# Side-chain swaps in a minibinder against an Adhaeribacter DUF4920 protein

The starting design is a 68-residue minibinder that rests two helices against a DUF4920 domain-containing protein from Adhaeribacter. Every structure here is predicted and every effect comes from comparing computed interfaces, so nothing is measured.

Target sequence: MKKILYSTLAVGFLAFAACNKTETQTENTTIEKTKTTAEAGNSYGEKISPDGAIPAAELKSKMAAQDSLEVKITGQIDEVCQNKGCWVTFNMPDGKPMRVMFGEDDFFVPKDVSGKTAIVDGTAFREVVSVDEQRHYLEDAGKPKAEIEAITTPDTTLVFVAKGIIIQNN

Starting design: QSYPFSLVRMQRLAKKLSYEFGIKYDPDDAFDVMSLFKSRAKNGTDEERERLFEEFREEYKKLLRRKQ

Co-folded model of the target and the binder:
């Protein structure tokens, strides 16, 4: 029965049996090379040029009435996915952070990049969240009935799907 | 219709279906089902992507029924 272990044994593998002995050991003990690793990982996903990016703050006006726009933008990272780095959010002038997805787990970023400036190349989409959906989300969050009932208009937000990202060290 | 658009459409549909079934939206469930369609979403024609969207709807409904 245990051969399904592999799922378990394979699991054990992940620990990197490896953990500190093999490939890893080299690394963690003596010298601080961690800084080098952080600096070496500036670009993720498809290689993109930093040239021609517009500020994320201008994105909504650049989209105008379009439902989507292929565009390169620069902005400040707010949150980073702490599970595996598969998305970030960008600060936006309206206070509604914009989610930036890296495809469907097509690539990942380091988890410690909050606050850094980044350039993303990809496609922006306008998403409309209906009154019913907004209320449902608040109900799921356990919000008071009065707050839920205050939602009376659709909310329009932006979502971005990036093919590549450059994270600047600032 | 492009790959990024297909991803956004599937994610929106998963949220909508979760709401309609009275089940809290779980992004991990959405990504799990979306992964079944990743290659077709990435490489398909517009017509193939429309068929894919309907198949995603039915697969996601199956997931939600199992959670009921």
């Amino acid at each position: 029965m245990k051969k399904i272990l592999y799922s378990t044994l394979a699991v054990g593998f992940l620990a990197f049996a490896a953990c500190n002995k093999t490939e890893t050991q080299t690394e963690n003990t003596t010298i601080e090379k961690t800084k080098t690793t952080a600096e070496a990982g500036n670009s993720y996903g498809e290689k993109i040029s930093p040239d021609g990016a517009i500020p994320a703050a201008e994105l909504k006006s650049k989209m105008a009435a379009q439902d989507s726009l292929e565009v390169k933008i620069t902005g400040q990272i707010d949150e980073v996915c702490q599970n595996k780095g598969c998305w970030v959010t960008f600060n936006m002038p309206d206070g509604k952070p914009m989610r930036v997805m890296f495809g469907e787990d097509d690539f990942f970023v380091p988890k410690d990049v909050s606050g850094k400036t980044a350039i993303v190349d990809g496609t922006a989409f306008r998403e409309v969240v209906s009154v019913d959906e907004q209320r449902h989300y608040l109900e799921d969050a356990g919000k008071p009935k009065a707050e839920i009932e205050a939602i009376t208009t659709p909310d329009t937000t932006l979502v971005f799907v990036a093919k590549g990202i450059i994270i600047q060290n600032n | 219709q492009s790959y990024p658009f297909s991803l956004v459409r599937m994610q929106r549909l998963a949220k909508k279906l979760s709401y309609e079934f009275g089940i809290k939206y779980d992004p991990d469930d959405a990504f799990d089902v979306m992964s079944l369609f990743k290659s077709r979403a990435k490489n398909g024609t517009d017509e193939e992507r429309e068929r894919l969207f309907e198949e995603f709807r039915e697969e996601y409904k199956k997931l939600l029924r199992r959670k009921q």

Below, residues numbered 68 or lower are the binder's, and those numbered 80 or higher are the target's.

Helix 1 supplies most of the initial interface. Binder P4, F5 and V8 gather around target F125, with P4 also reaching V161. Y3 hydrogen-bonds to D106 and the E104 backbone, and L7 lies against G103 and E104. Farther along, R12 hydrogen-bonds to the R126 backbone, K15 forms a salt bridge with E127, and Y19 rests on D132 and H136. Helix 2 attaches through K38, which pairs with D106 and bonds to the E104 backbone.

Each step applies one or more swaps to the incumbent, the best design so far.

## 1. L7K+K15E+K38N

For L7K+K15E+K38N, predicted binding shows a loss relative to the incumbent. The variant has no reliable pose, so only the old contacts can guide an explanation. K15E puts a negative charge opposite target E127, K38N removes the charge that pairs with D106, and L7K replaces a nonpolar contact with G103 and E104. Losing the salt bridges is a plausible cause, but no swap is isolated.

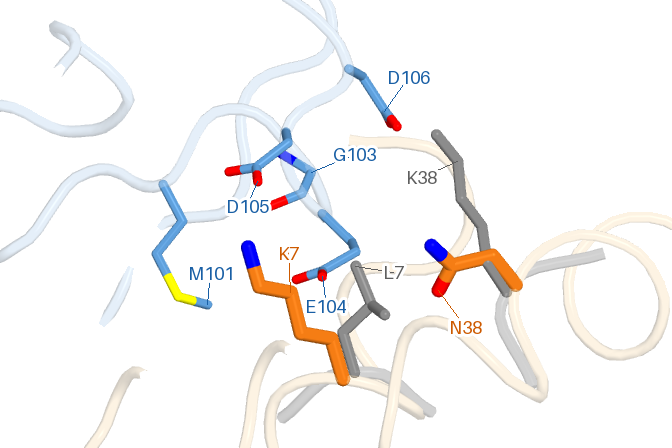
L7K and K38N are overlaid on the earlier pose near target G103, E104 and D106, with old side chains gray, new ones orange and target residues blue. Dashes in these pictures mark polar contacts in a single prediction; the discussion ignores those that don't recur across predictions.

## 2. Y3S+K15R+M34I+S35K

The prediction marks Y3S+K15R+M34I+S35K as affinity-reducing. The variant's placement is uncertain. Serine is probably too short to reproduce the hydrogen bonds from Y3 to target E104 and D106. K15R preserves the positive charge near E127, and M34 and S35 only graze E104, so Y3S is the likeliest suspect, though an unproven one.

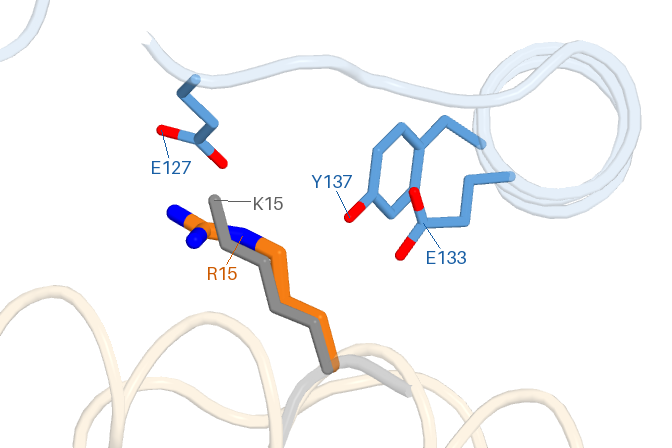
K15R is overlaid on the earlier pose beside target E127, E133 and Y137.

## 3. Y3K+P4Y+K38N+K42H

Y3K+P4Y+K38N+K42H weakens predicted binding. No dependable complex emerges. Y3 and K38, which both hold target E104 and D106, are replaced together, as is the nearby K42. P4Y also brings a large ring to a site where compact proline meets F125 and V161. Either lost polar contacts or crowding could be responsible.

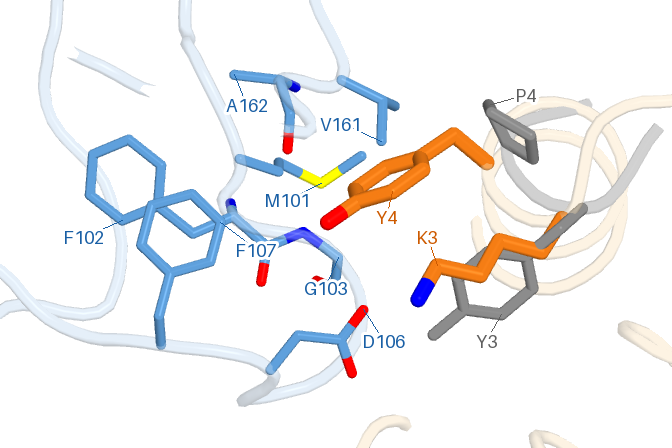
P4Y and Y3K are superimposed on the earlier pose near target G103, D106 and V161.

## 4. Q11V+F31H+K38N

Against the target, Q11V+F31H+K38N is expected to make a worse binder. Its new contacts cannot be assigned. Q11 and F31 only brush target M101 and E104, respectively, whereas K38 has a salt bridge to lose. K38N recurs from steps 1 and 3, which is suggestive, but it always comes with other swaps.

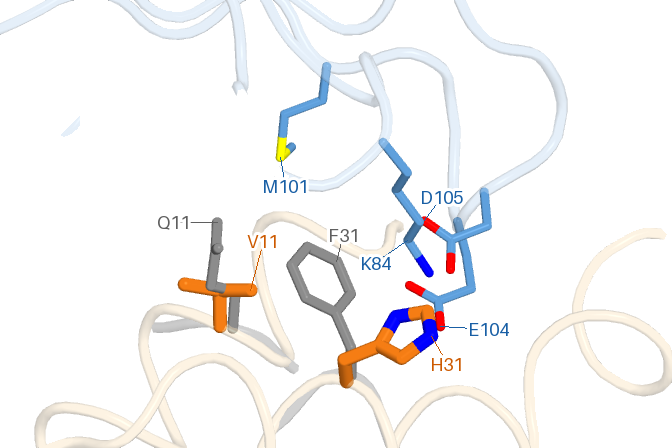
F31H and Q11V are overlaid on the earlier pose with target K84, M101, E104 and D105.

## 5. K42L

The K42L variant is dropped, as it is predicted to bind worse. Binder K42 makes only marginal contact with target D106, yet the leucine variant cannot be placed reliably. Direct contacts do not explain this, although lysine may offer longer-range attraction to the acidic E104–D106 loop. The starting design remains the incumbent.

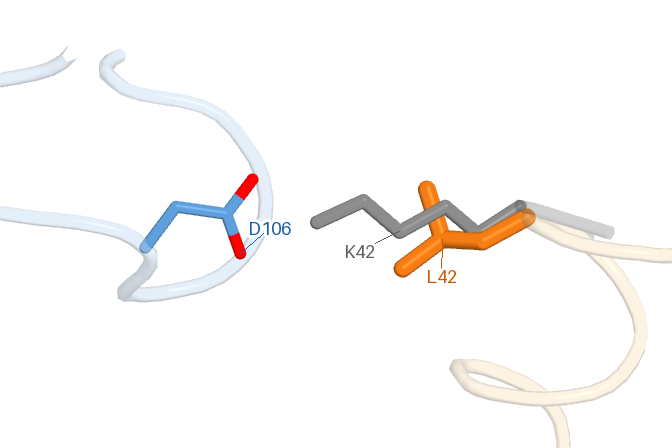
K42L is superimposed on the earlier pose next to target D106.

## 6. P4A+Y19I+P27Y

What P4A+Y19I+P27Y does to predicted binding is strengthen it greatly, and all three swaps carry forward. A4 keeps the contacts with target F125 and V161. I19 sits against E133, H136 and Y137, a shift along the target helix from the D132 and H136 contacts of tyrosine.

On helix 2, Y27 leans on R99, where proline had no steady partner, and the unchanged D28 gains a hydrogen bond to N83. Both a better fit at position 19 and wider engagement of helix 2 may contribute, and this step cannot separate them.

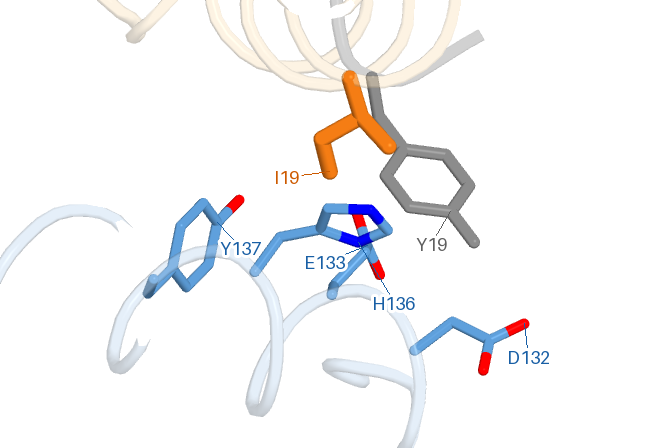
Y19I is shown with target D132, E133, H136 and Y137.

## 7. L7F+R12Y+F31W

For L7F+R12Y+F31W, computed binding shows a large loss relative to the incumbent. There is no trustworthy pose. In the incumbent, R12 forms a salt bridge with target E133 and a hydrogen bond to the V128 backbone, and tyrosine cannot supply that charge. The other swaps add bulk where L7 meets G103 and E104 and where F31 meets M101, so crowding may add to the cost.

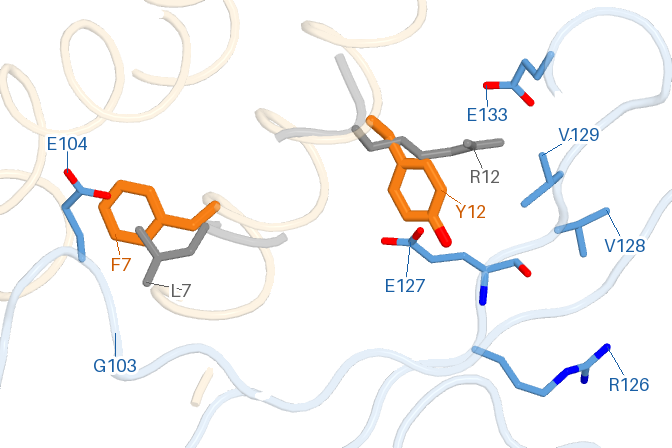
R12Y and L7F are overlaid on the earlier pose near target G103, E104, V128 and E133.

## 8. L7I+M34F+K42S

The prediction marks L7I+M34F+K42S as strongly affinity-reducing. The variant's position is unresolved, and the old contacts hardly explain so large an effect: L7 rests on target G103 and E104, while M34 and K42 only skim the same loop. As in step 5, a positive charge disappears from position 42, but the shape changes could also matter.

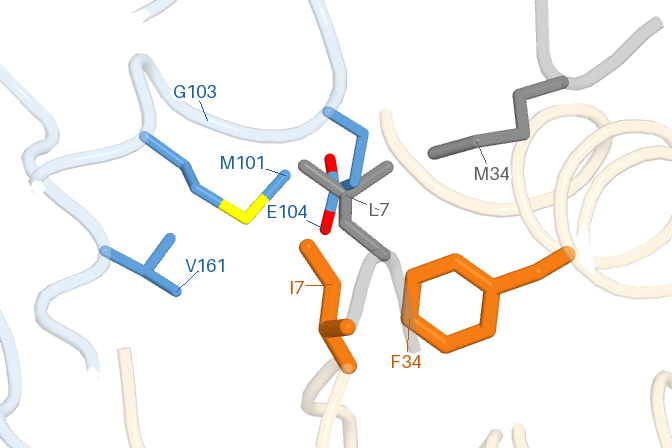
L7I and M34F appear with target M101, G103, E104 and V161.

## 9. Y27E

Y27E has essentially no effect on predicted binding, and the incumbent keeps tyrosine. Glutamate replaces the ring's contact with target R99 by a salt bridge and adds a hydrogen bond to W87. Elsewhere, binder K38 loses its packing against E104. The gains and losses appear to cancel, perhaps partly because a charged group must shed water to form such bonds.

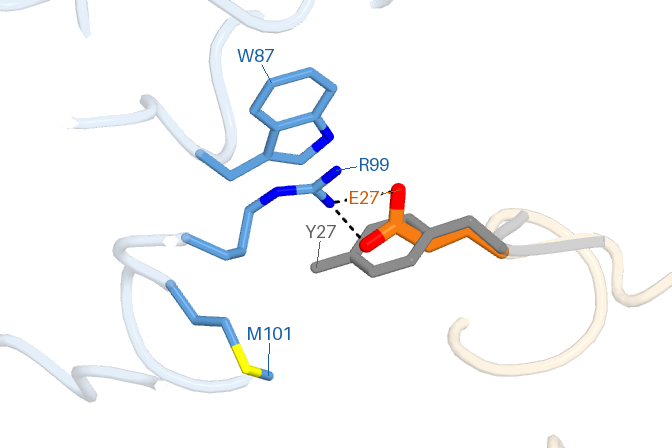
Y27E is shown with target W87, R99 and M101.

## 10. L7S+R12H+F31K

Against the target, L7S+R12H+F31K is expected to make a much worse binder. No credible pose is found. Histidine is shorter than arginine and mostly neutral, so it probably cannot maintain the salt bridge to target E133. Serine offers less surface to G103 and E104, and lysine puts a charge where F31 lies against nonpolar M101. Any of these could contribute.

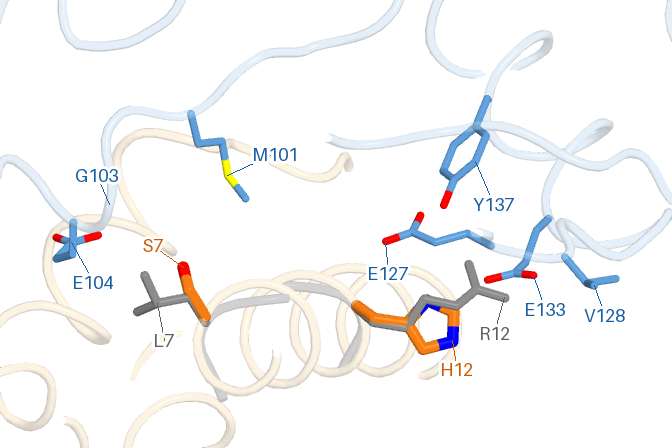
R12H and L7S are superimposed on the earlier pose near target G103, E104, E127 and E133.

## 11. I19Y

The I19Y variant is dropped, with weaker predicted binding than the incumbent. The restored tyrosine finds no steady target contact, whereas isoleucine touches E133, H136 and Y137. This reversal isolates position 19 and supports a share for Y19I in the gain at step 6. An aliphatic side chain seems to fit this target helix better than a long, rigid aromatic one.

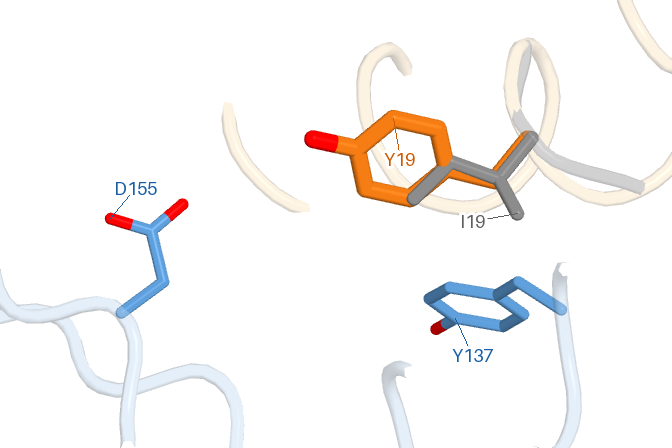
I19Y is shown near target Y137 and D155, with the old binder laid onto the new pose.

## 12. Y3H+V8I+K15Y+F31K

What Y3H+V8I+K15Y+F31K does to modelled binding is weaken it sharply. The new contacts are unknown. Y3H may disrupt hydrogen bonds to target E104 and D106, V8I adds bulk against F125 and V159, and F31K again brings charge toward M101. K15 touches the target only lightly in this incumbent. The loss cannot be assigned to a single swap.

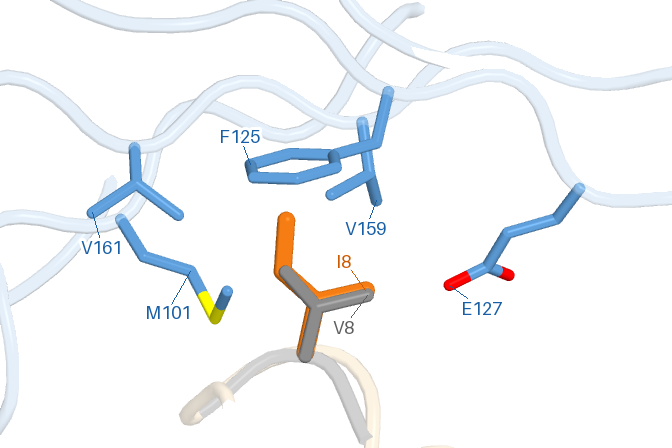
V8I is overlaid on the earlier pose among target M101, F125, V159 and V161.

## 13. Q11Y

For Q11Y, predicted binding shows a gain over the incumbent, and the swap carries forward. Glutamine scarcely reaches target M101, but tyrosine lies across R99, M101 and V159. Its broad ring plausibly suits a strand surface made of methionine, valine and the hydrocarbon stem of arginine.

The pose also shifts. Binder Y3 releases E104 and D106 and hydrogen-bonds to the G103 backbone, R12 regains its bond to the R126 backbone, and Y27 reaches M101. The gain belongs to Q11Y, though part of it may act through this rearrangement.

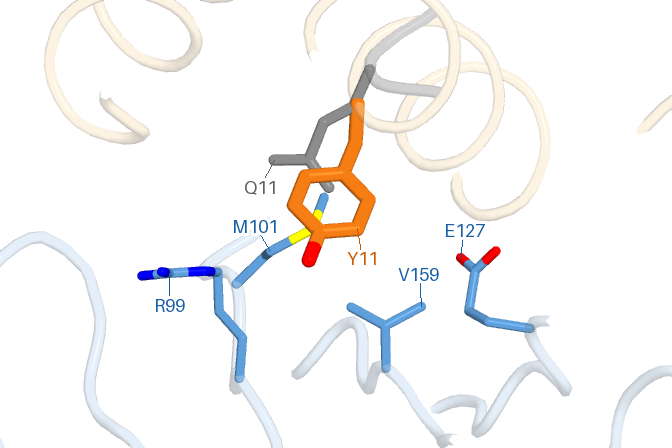
Q11Y is shown with target R99, M101, E127 and V159.

## 14. Y11L+Y27L+K38S

The prediction marks Y11L+Y27L+K38S as strongly affinity-reducing. The variant has no well-defined placement. The two tyrosines together cover target W87, R99, M101 and V159, and leucines would probably cover less. Serine is also unlikely to reach the F102 backbone, to which K38 now hydrogen-bonds. These effects cannot be separated.

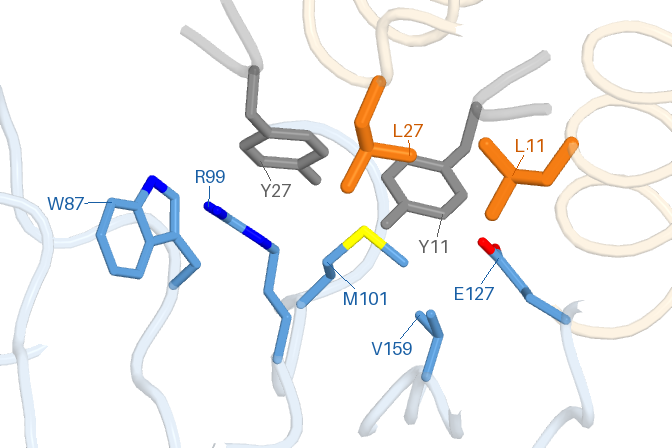
Y11L and Y27L appear with target W87, R99, M101 and V159.

## 15. F5D+L7F+F31D+K42F

F5D+L7F+F31D+K42F greatly weakens predicted binding. Again, no reliable complex emerges. Aspartates replace rings that touch target F125 and C86, L7F enlarges a lightly engaged residue, and K42F removes what is now a salt bridge to E104. Lost packing and a more negative binder facing acidic target residues are both plausible causes.

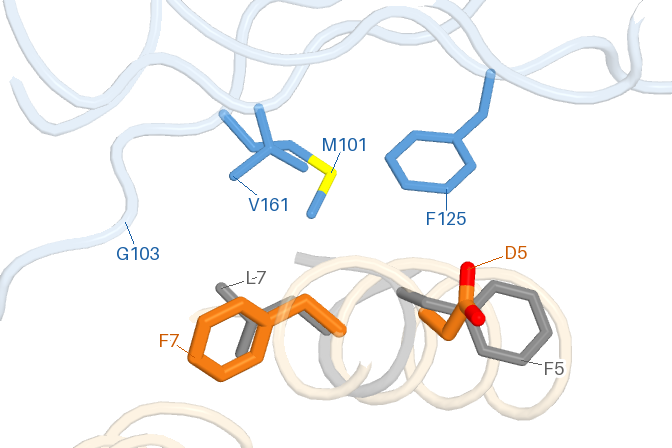
F5D and L7F are overlaid on the earlier pose near target M101, G103, F125 and V161.

## 16. Y27P

Against the target, Y27P is expected to make a better binder, and the variant becomes the incumbent. The restored proline keeps contact with target W87 and R99 but leaves M101, while binder F31 gains contacts with all three. The compact residue may give F31 room to settle there. Y27 thus arrives in a favorable combination at step 6, yet is bettered by proline once Y11 is present.

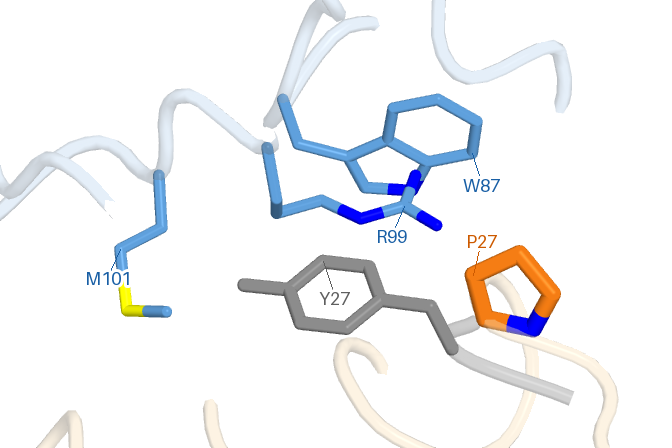
Y27P is shown with target W87, R99 and M101.

## 17. A4P+F5E+I19M+D28E

The A4P+F5E+I19M+D28E variant is kept, as it is predicted to bind better. P4 retains target F125 and V161, and E5 still touches F125, presumably through its methylene groups. Flexible M19 adds D132 to the contacts with E133 and H136.

E28, one carbon longer than aspartate, trades a hydrogen bond to W87 for bonds to the Q82 and N83 backbone, and lies against C81, Q82, N83 and W87. Binder S35 gains a hydrogen bond to K84, while F31 leaves C86. The contacts change most at position 28, but no swap can be credited alone.

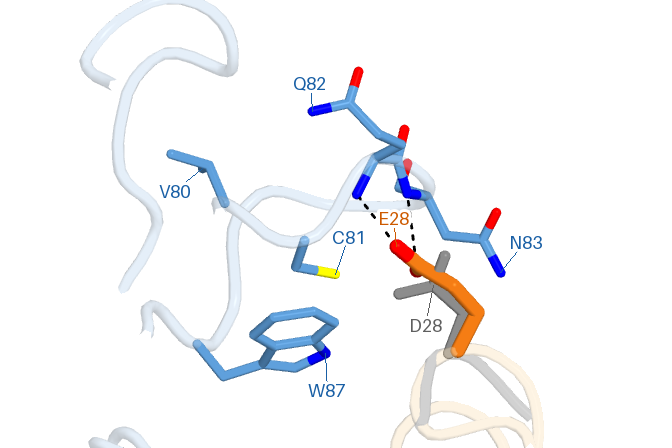
D28E is shown with target V80, C81, Q82, N83 and W87.

## The resulting design and what the target favors

The step 17 variant is the best overall, with far stronger predicted binding than the start. Its net swaps are F5E+Q11Y+Y19M+D28E, since positions 4 and 27 return to proline.

Final design: QSYPESLVRMYRLAKKLSMEFGIKYDPEDAFDVMSLFKSRAKNGTDEERERLFEEFREEYKKLLRRKQ

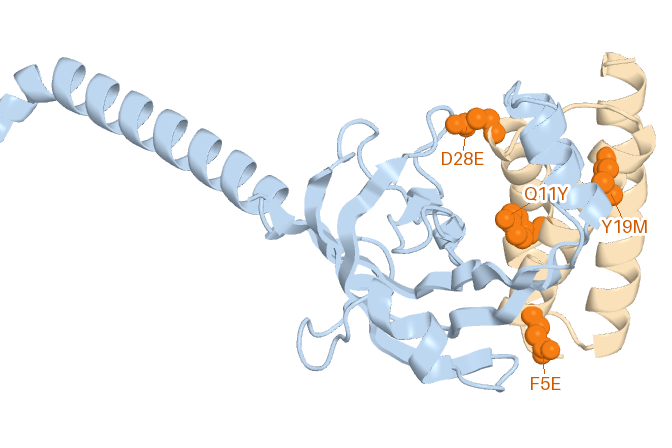
The final complex shows the target in pale blue and the binder in pale orange, with side chains that differ from the start as orange spheres.

The final interface is modelled with confidence, and the predictions favor nonpolar cover for the target's strands. Compact residues at binder positions 4 and 8 meet F125, V159 and V161, and tyrosine at 11 spans R99, M101 and V159. Proline at 27 and phenylalanine at 31 share W87 and R99. Against the target helix around H136, position 19 favors an aliphatic side chain such as isoleucine or methionine. Single swaps support Y11, P27 and isoleucine over tyrosine at 19, while the other packing preferences rest on contacts and combined swaps.

Around this core, the favored design is polar. R12 bonds to the R126 backbone, K15 pairs with E127 and E133, and K42 pairs with E104. Y3 and K38 hydrogen-bond to the backbone at G103 and F102, while E28, D32 and S35 engage the Q82–K84 loop.

The predictions disfavor tyrosine at 19 and leucine at 42. Less specifically, they disfavor combinations that strip positive charge from positions 12, 15, 38 or 42, or that replace Y3, L7 or F31.